# Mutating a nanobody against the Bernalvirus minor tail protein

Target (Bernalvirus minor tail protein, possibly a single domain of it): MSLKTFKQDPTARLDYPVDWSAYLEPGDSIATATARTDTPGDGFTVEDPVALLEDTTIVWIATNNAALGTYTVSVHIVTVAGREDERSIKIQVTEQ

Starting nanobody (VHH): EVQLVESGGGLVQAGGSLRLSCVASGINFRLSQLAWYRQPPGNERDWVATIGMFSTDYADSVKGRFTVSRDNAKNTLYLQMNSLEPEDTATYYCWDFDSEIWGQGTLVTVSS

Modelled complex:
Amino acid sequence: MSLKTFKQDPTARLDYPVDWSAYLEPGDSIATATARTDTPGDGFTVEDPVALLEDTTIVWIATNNAALGTYTVSVHIVTVAGREDERSIKIQVTEQ
Amino acid sequence: EVQLVESGGGLVQAGGSLRLSCVASGINFRLSQLAWYRQPPGNERDWVATIGMFSTDYADSVKGRFTVSRDNAKNTLYLQMNSLEPEDTATYYCWDFDSEIWGQGTLVTVSS
């Protein structure tokens, strides 16, 4: 499941929610969440810390005039029960 | 089941205003990122605006004229369109980031 591509203006800062409720077993919850980009680029920033609301992780991404193109951001969770999962999104930095 | 239903489209003269609505069900609306797109007749869908929980972003062609907003109590996304021009004529769609579901669209026609 790989093709969530989202456009973001080169100067924008947007919050990206990722809903994990379908992954979590009853009684389990997210213990930690981290995020990173797999596509390095000056200015393209995946902000720390990843916020947690209910079963949703919220990742702030600031583009800071990064080069136009597509950046992959991966969000990794560890649950209280010790399960791990990772989901990726693609951010297309484009002037629109 | 995720469902998005747009409304509020119609015929309006250039310089006029319209407000579009998109009612969402089957998603956790309060914790969502949503967007408006538009498809001019015979053309591809173009991005218009995005609204997250705490942020907004707009295409250059609509900045200053369009405002995206949300009412979490009504599970409703809005697009306020002012100073409409004939090139704003399109079918307008709402879109949910997490589910990747599209609405069915609402037609806006701007006459000169």
């Amino acid at each position: 499941m790989s093709l969530k591509t989202f456009k973001q203006d080169p100067t924008a800062r947007l919050d990206y929610p990722v809903d994990w409720s379908a992954y979590l077993e009853p009684g389990d919850s997210i213990a930690t969440a981290t995020a990173r980009t797999d596509t390095p680029g000056d200015g393209f920033t995946v902000e720390d810390p990843v916020a947690l609301l209910e079963d949703t992780t919220i990742v702030w991404i600031a583009t800071n005039n990064a080069a136009l193109g597509t950046y992959t951001v991966s969000v990794h969770i560890v649950t209280v029960a010790g399960r791990e999962d990772e989901r990726s999104i693609k951010i297309q930095v484009t002037e629109q | 089941e995720v469902q998005l239903v747009e409304s509020g489209g119609g015929l309006v003269q250039a310089g006029g205003s319209l407000r579009l609505s998109c009612v969402a069900s089957g998603i956790n609306f309060r914790l969502s990122q949503l967007a408006w797109y538009r498809q001019p007749p015979g053309n591809e869908r173009d991005w218009v605006a995005t609204i997250g929980m705490f942020s907004t972003d707009y295409a250059d062609s609509v900045k200053g004229r369009f405002t995206v907003s949300r009412d979490n109590a009504k599970n409703t996304l809005y697009l306020q369109m002012n100073s409409l021009e004939p090139e704003d004529t399109a079918t307008y769609y709402c879109w949910d980031f997490d589910s990747e579901i599209w609405g069915q669209g609402t037609l806006v026609t701007v006459s000169s």

The site lies mostly on the target's strands. The nanobody's CDR1 reaches target L53, E54 and T56, CDR2 runs along target L14, D15 and W60, and CDR3 covers target K4, F6, Y16, P17 and I89. Numbering is sequential along each chain, with no antibody scheme applied.

All structures and binding effects here are computed rather than measured, so they may be mistaken. Every mutation is in the nanobody, and each candidate is built on and compared with the baseline, the best design up to that point.

## S55M + F97Y

This pair is predicted to diminish binding sharply. In CDR2, S55 hydrogen-bonds to target D15 and rests against L14 and W60. In CDR3, F97 sits among target F6, Y16, P17 and I89. Methionine removes a hydroxyl from the first spot, and tyrosine adds one to the hydrophobic second. Either could be costly, but the candidate has no reliable pose to inspect.

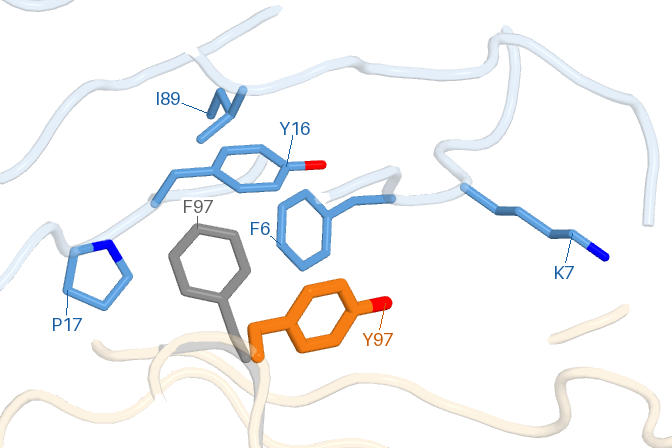
F97Y laid onto the baseline pose near target F6, Y16, P17 and I89, with the old side chain gray, the new one orange and the target blue. Here and below, any dashes link polar atoms that lie close in one sampled model; the text follows the consensus of the predictions, so the two can differ.

## D57W + W95L

Predicted affinity is lower. D57 in CDR2 hydrogen-bonds to the backbone of target D9, despite their like charges, while W95 in CDR3 lies against target F6. The mutations remove that repulsion but also take an aromatic partner from F6. The model cannot place this candidate confidently, so the cause stays open.

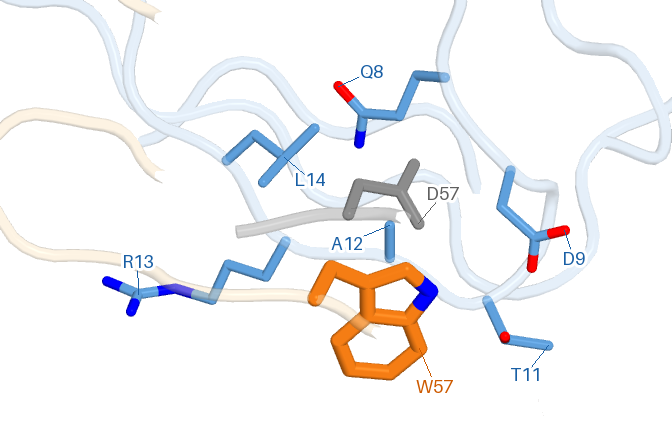
D57W beside target D9, A12 and L14.

## D57N + E100Q

The candidate comes out far behind in the prediction, again without a dependable pose. Both mutations turn an acid into an amide. That should ease repulsion between position 57 and target D9, but it also removes the charge of CDR3's E100 next to target K4. The old contacts do not explain so large a drop.

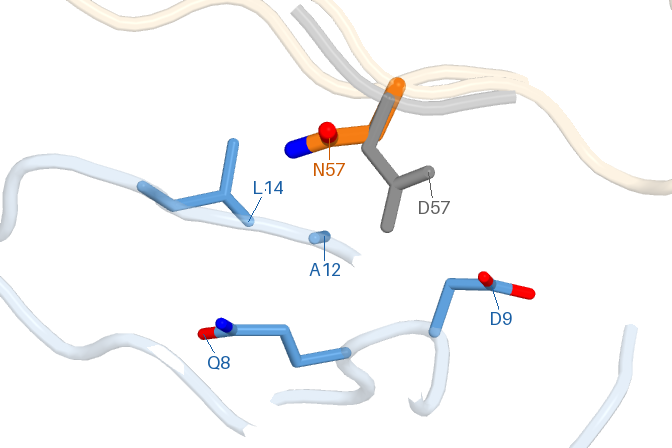
D57N overlaid on the baseline pose, near target D9, A12 and L14.

## Q33M + F54Y

Here predicted affinity is much higher, and both mutations enter the baseline. In CDR1, Q33 hydrogen-bonded to the backbone of target D15. M33 gives that up, keeps contact with Y16 and P17, and reaches F6. A flexible nonpolar chain plausibly suits this aromatic patch better than an amide.

In CDR2, Y54 keeps the backbone bond to target D15 and the contact with W60, and now also leans on D15. Nearby, nanobody T50 meets target F6 and nanobody M53 meets target L53.

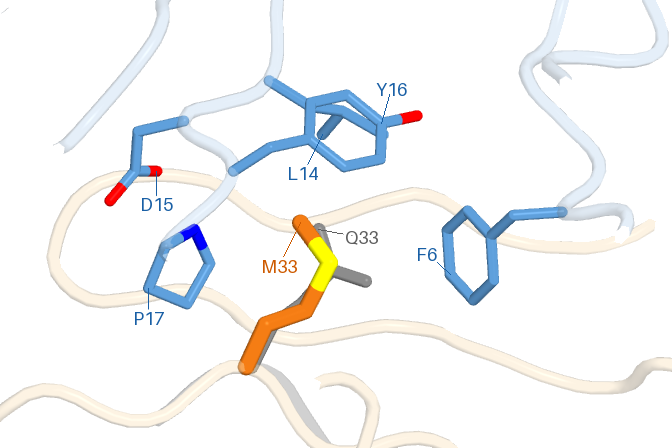
Q33M with target F6, D15, Y16 and P17.

## S32N + F97I

These mutations are predicted to diminish binding. Position 32 in CDR1 only grazes target P17, before and after. I97 keeps target F6 and P17 but loses K4, Y16 and I89, and nanobody N28 and D98 each lose a hydrogen bond. The likeliest reading is that isoleucine cannot span the patch as a flat ring does.

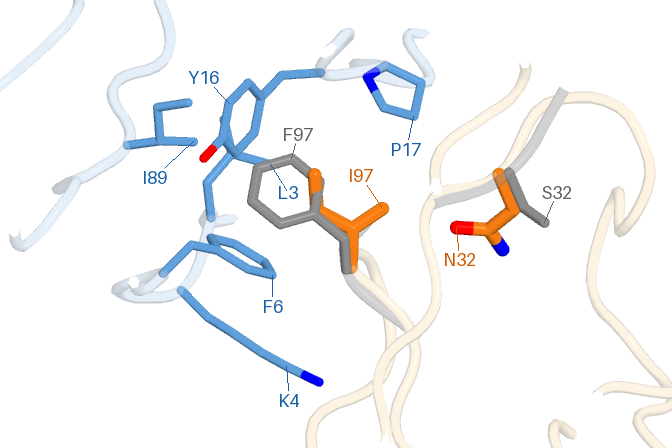
F97I and S32N, with target K4, F6, Y16, P17 and I89.

## S55R + D57E

Predicted affinity falls steeply, and no convincing pose emerges. Arginine might seem a natural partner for target D15, but it replaces a small serine already bonded to that residue. Glutamate lengthens the acid that bonded to the backbone of target D9. Without a pose, the cost cannot be assigned to either.

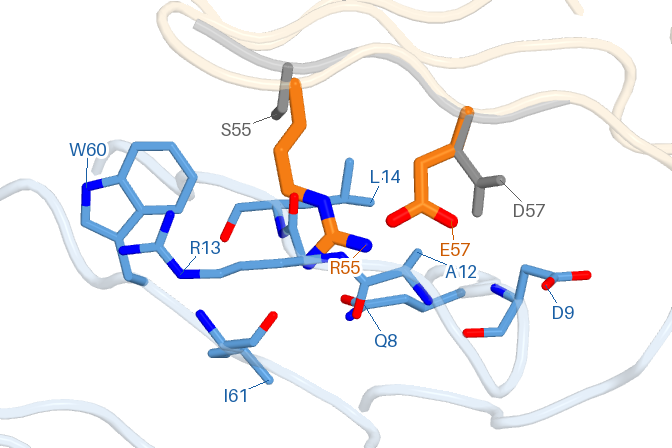
S55R and D57E placed on the baseline pose, near target D9, L14 and W60.

## F97W + D98N

This candidate comes out ahead in the prediction and becomes the baseline. W97 keeps all of phenylalanine's contacts and adds a hydrogen bond to the backbone of target P17, something its indole NH makes possible.

Next door in CDR3, D98 formed a salt bridge with target R87 but sat close to the acidic D19. N98 loses both the bridge and the repulsion, and hydrogen-bonds with target K4 and the backbone at P17 and D19. A neutral amide appears to fit this strand well, though the two mutations share the credit.

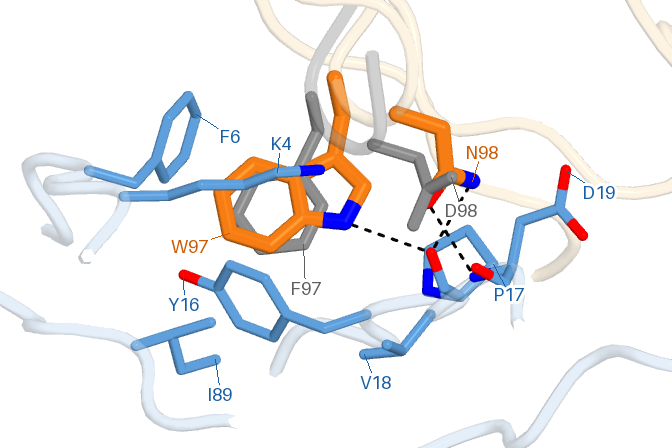
F97W and D98N among target K4, F6, Y16, P17 and D19.

## T50I + W97F

Predicted affinity is essentially unchanged, so the baseline stays. In CDR2, I50 loses threonine's contact with target F6 and only brushes L14. F97 drops the hydrogen bonds to target K4 and P17 but still covers the hydrophobic patch, now including V18. This suggests that the ring matters more than tryptophan's extra bonding.

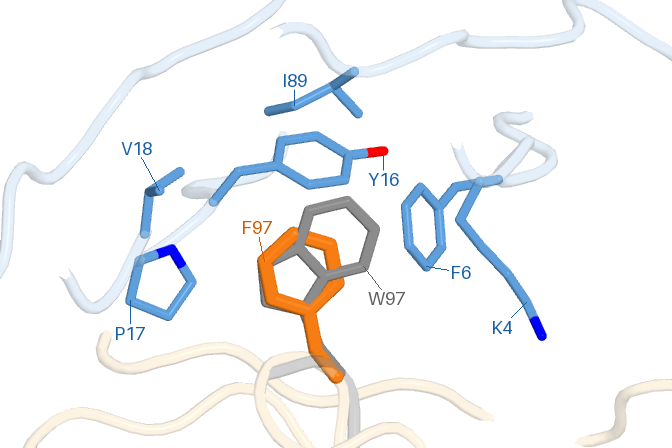
W97F against target F6, Y16, P17, V18 and I89.

## Y54F + T56S

The prediction is a tie, and neither mutation is kept. F54 makes the same contacts with target D15 and W60 as Y54, and CDR2 position 56 hardly reaches target L14 with either side chain. The tyrosine hydroxyl looks dispensable, which points to Q33M as the likelier source of the earlier gain.

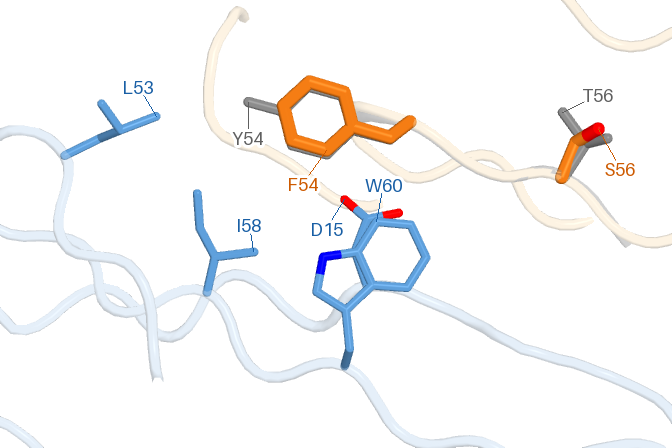
Y54F and T56S, with target D15, I58 and W60.

## L31M + N98Y

This pair is predicted to diminish binding greatly. In CDR1, M31 touches target L53, E54 and T56 just as leucine did. Y98 still bonds to the target backbone, but its packing shifts from D19 to P17 and V18. Hydrogen bonds also disappear at nanobody N28, D60 and W97. The bulky ring may be pushing the interface out of position, although L31M could contribute.

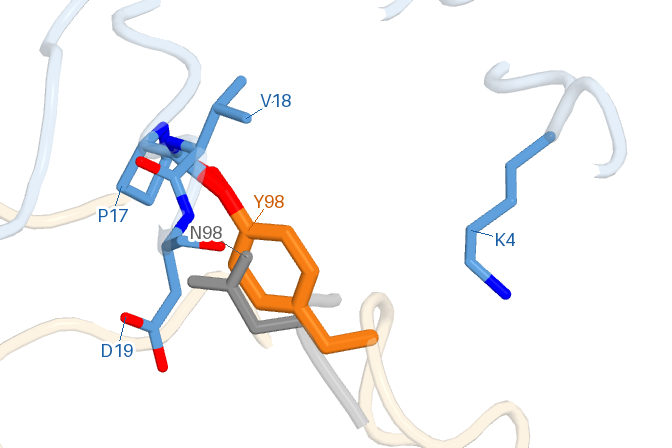
N98Y next to target K4, P17, V18 and D19.

## L31I + S55I

Predicted affinity is far lower. I31 retains leucine's target partners, so the visible damage is mainly at position 55. Isoleucine there loses every hydrogen bond to target D15 and trades contact with L14 for R13. A branched, nonpolar side chain may fit poorly beside D15, but it is not tested alone.

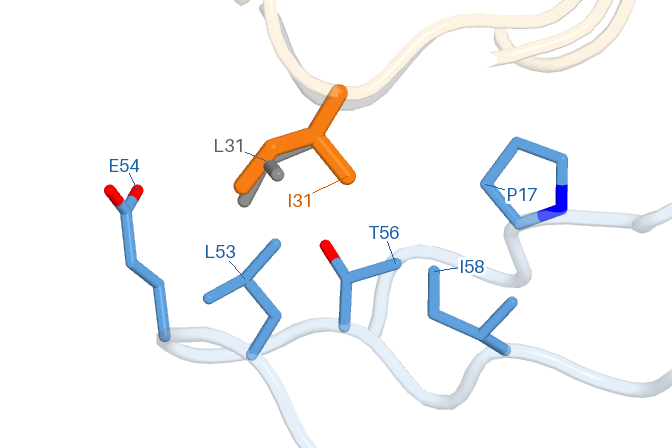
L31I facing target L53, E54 and T56.

## N28K + G52S

The two mutations are predicted to boost binding, and both are carried forward. In CDR1, position 28 exchanges a hydrogen bond to target E54 for a salt bridge with target D19, placing a positive charge on an acidic part of the surface.

In CDR2, G52 scarcely touched target D15, whereas S52 hydrogen-bonds to both its side chain and its backbone. Nanobody Y54 also picks up target I58. Both changes make chemical sense, and either could account for the gain.

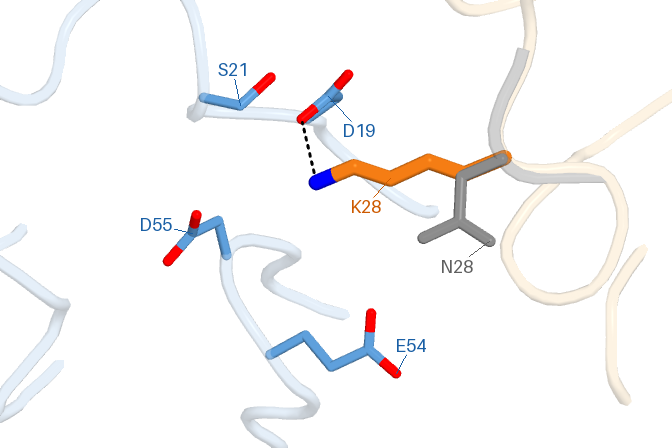
N28K near target D19, S21, E54 and D55.

## T50S + D57Y

The candidate finishes level in the prediction and is not adopted. D57 makes only faint contact in this baseline, while Y57 lies against target F6, Q8, D9 and L14 and hydrogen-bonds to Q96 and the D9 backbone. However, S50 nearly lets go of target F6, and nanobody S52 loses part of its hold on D15. The gains and losses may cancel, but a large ring can evidently fit at 57.

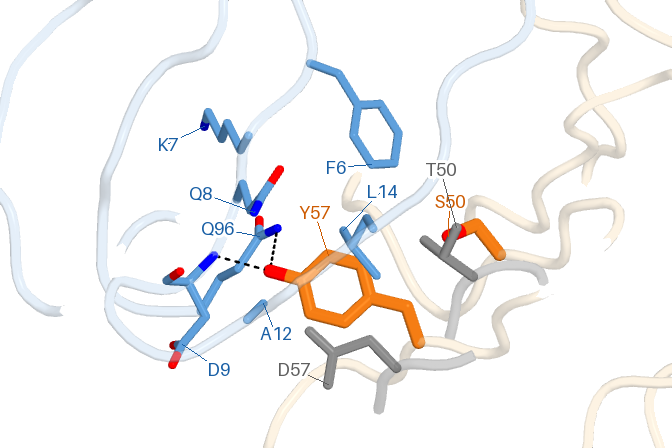
D57Y and T50S, with target F6, Q8, D9, L14 and Q96.

## T50L + S52L

This one falls far behind in the prediction. L50 has no stable target contact. L52 presses against target L14, D15 and Y16 but loses serine's hydrogen bonds, and nanobody S55 loses a bond to D15 and its contact with W60. Leucine probably crowds a spot suited to small residues, while covering an aspartate it cannot bond with.

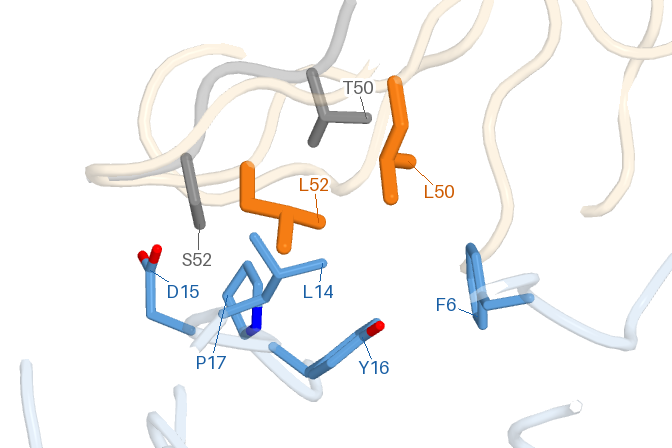
S52L and T50L beside target F6, L14, D15 and Y16.

## S52T + S55E

Predicted affinity holds about steady, leaving the baseline as it is. T52 keeps a hydroxyl and a hydrogen bond to target D15. E55 loses its bonds to D15 but still touches L14 and W60. The contacts do not explain why an acid is tolerated so near D15. Still, the result suggests that serine's bonds at 55 are not essential, at least with a hydroxyl at 52.

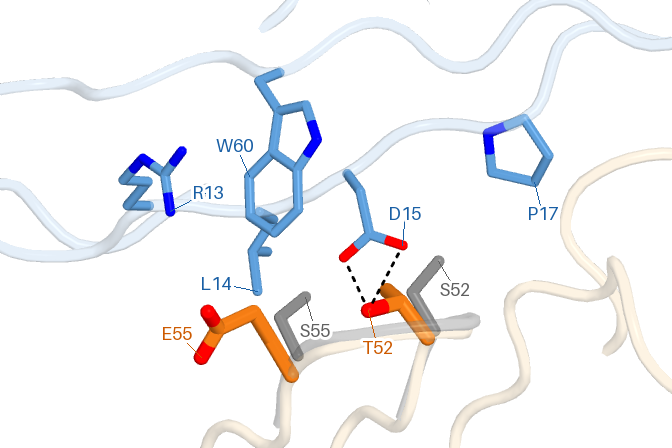
S52T and S55E around target R13, L14, D15 and W60.

## Y54N + T56N

There is no clear change in predicted binding, and the baseline stands. N54 keeps the backbone bond to target D15 and the contact with W60, though it no longer packs against D15 or I58. N56 remains at the fringe, near target L14. Position 54 apparently does not need a ring, perhaps because its main chain does much of the work.

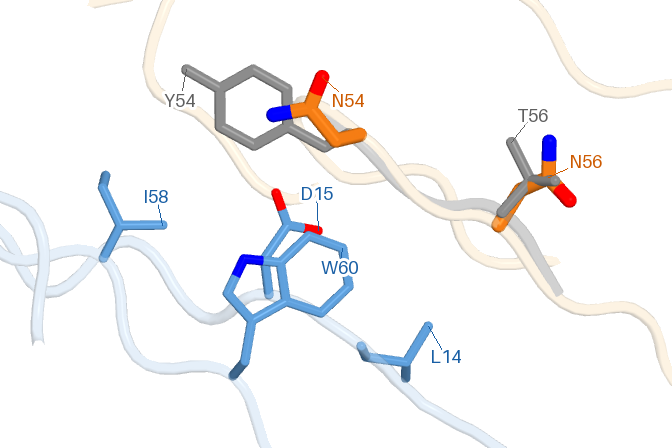
Y54N and T56N, with target L14, D15, I58 and W60.

## L31S + Y54N

Predicted affinity drops. N54 behaves as it did in the previous, neutral candidate, which makes L31S the main suspect. Leucine lay against target L53, E54 and T56, while serine only skims P17, L53 and T56. It is probably too short and polar to fill that space.

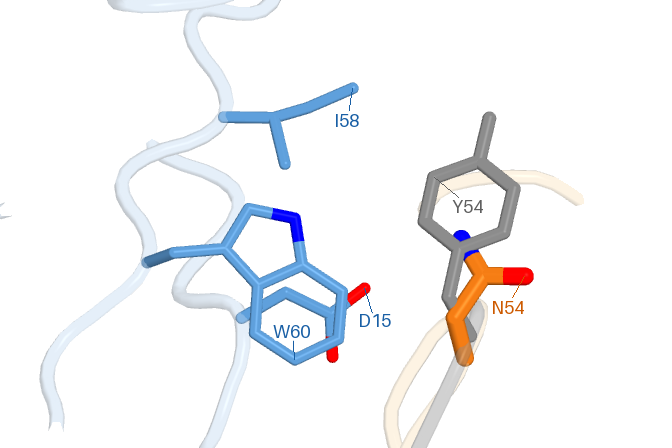
Y54N near target D15, I58 and W60.

## W95Y + N98K

The pair comes out behind in the prediction. Y95 loses tryptophan's contact with target F6 and only just reaches K4. K98 forms a salt bridge with target D19 but gives up asparagine's hydrogen bonds to K4, P17 and D19, and nanobody W97 slips off target Y16. The new charge pair does not seem to repay the lost packing and bonding.

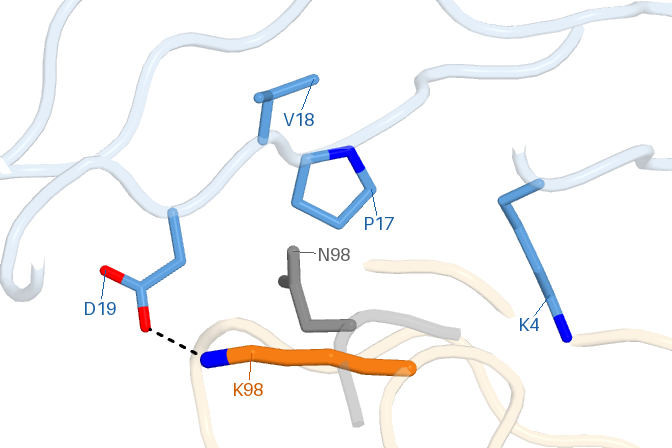
N98K with target K4, P17, V18 and D19.

## S32L + W97F

These mutations are predicted to diminish binding substantially. F97 loses its hydrogen bonds to target K4 and P17 but keeps the hydrophobic patch, much as in the neutral T50I + W97F candidate. That casts suspicion on L32, although it hardly touches target P17. The direct contacts explain little, but leucine may disturb the loops, since nanobody L31, S52 and Y54 each lose a contact.

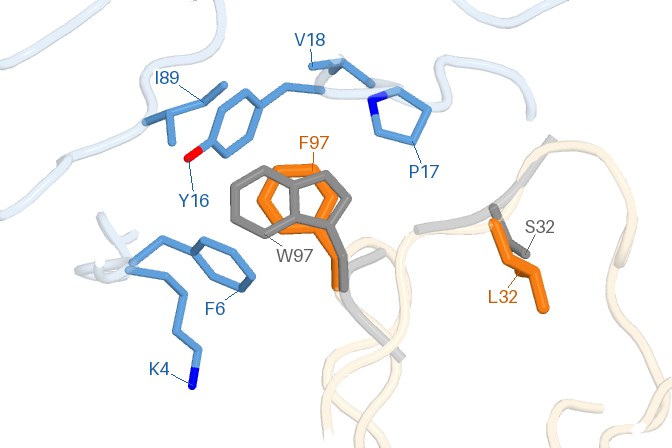
W97F and S32L, with target K4, F6, Y16, P17 and I89.

## The resulting design

The best design carries N28K + Q33M + G52S + F54Y + F97W + D98N. It comes out far ahead of the starting nanobody in the prediction, with a confidently modelled interface.

Final nanobody: EVQLVESGGGLVQAGGSLRLSCVASGIKFRLSMLAWYRQPPGNERDWVATISMYSTDYADSVKGRFTVSRDNAKNTLYLQMNSLEPEDTATYYCWDWNSEIWGQGTLVTVSS

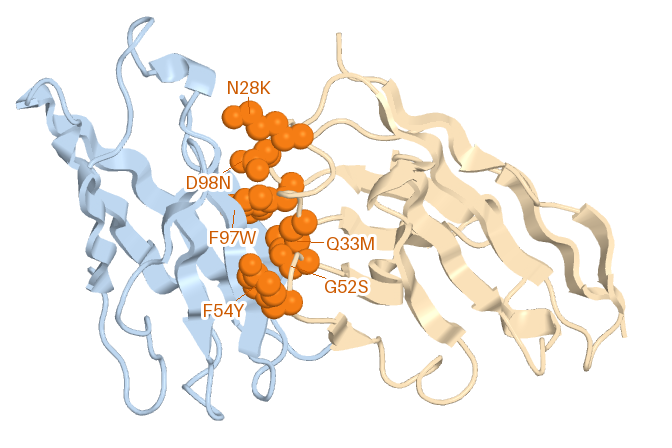
The whole final complex, with the target pale blue, the nanobody pale orange and the side chains that differ from the start as orange spheres.

## What this target wants from a binder

The predictions favor nonpolar coverage of target F6, Y16, P17 and I89, using methionine at nanobody position 33, tryptophan at 95 and a large aromatic, W or F, at 97. Leucine at 31 covers the neighboring surface at target L53 and T56.

Along the target's strand from D15 to D19, they favor compact hydrogen-bonding residues: serine or threonine at nanobody 52, serine at 55 (though glutamate is tolerated alongside T52) and asparagine at 98. At the acidic edge, nanobody K28 and R30 pair with target D19 and E54. Nanobody positions 54 and 56 are permissive, and extra contacts from tyrosine at 57 bring no net predicted gain.

Every candidate changes two residues, so the warnings are inferences. The predictions argue against leucine at 52, M, R or I at 55, Y or K at 98, and isoleucine at 97. They also discourage enlarging S32, replacing L31 or shrinking W95.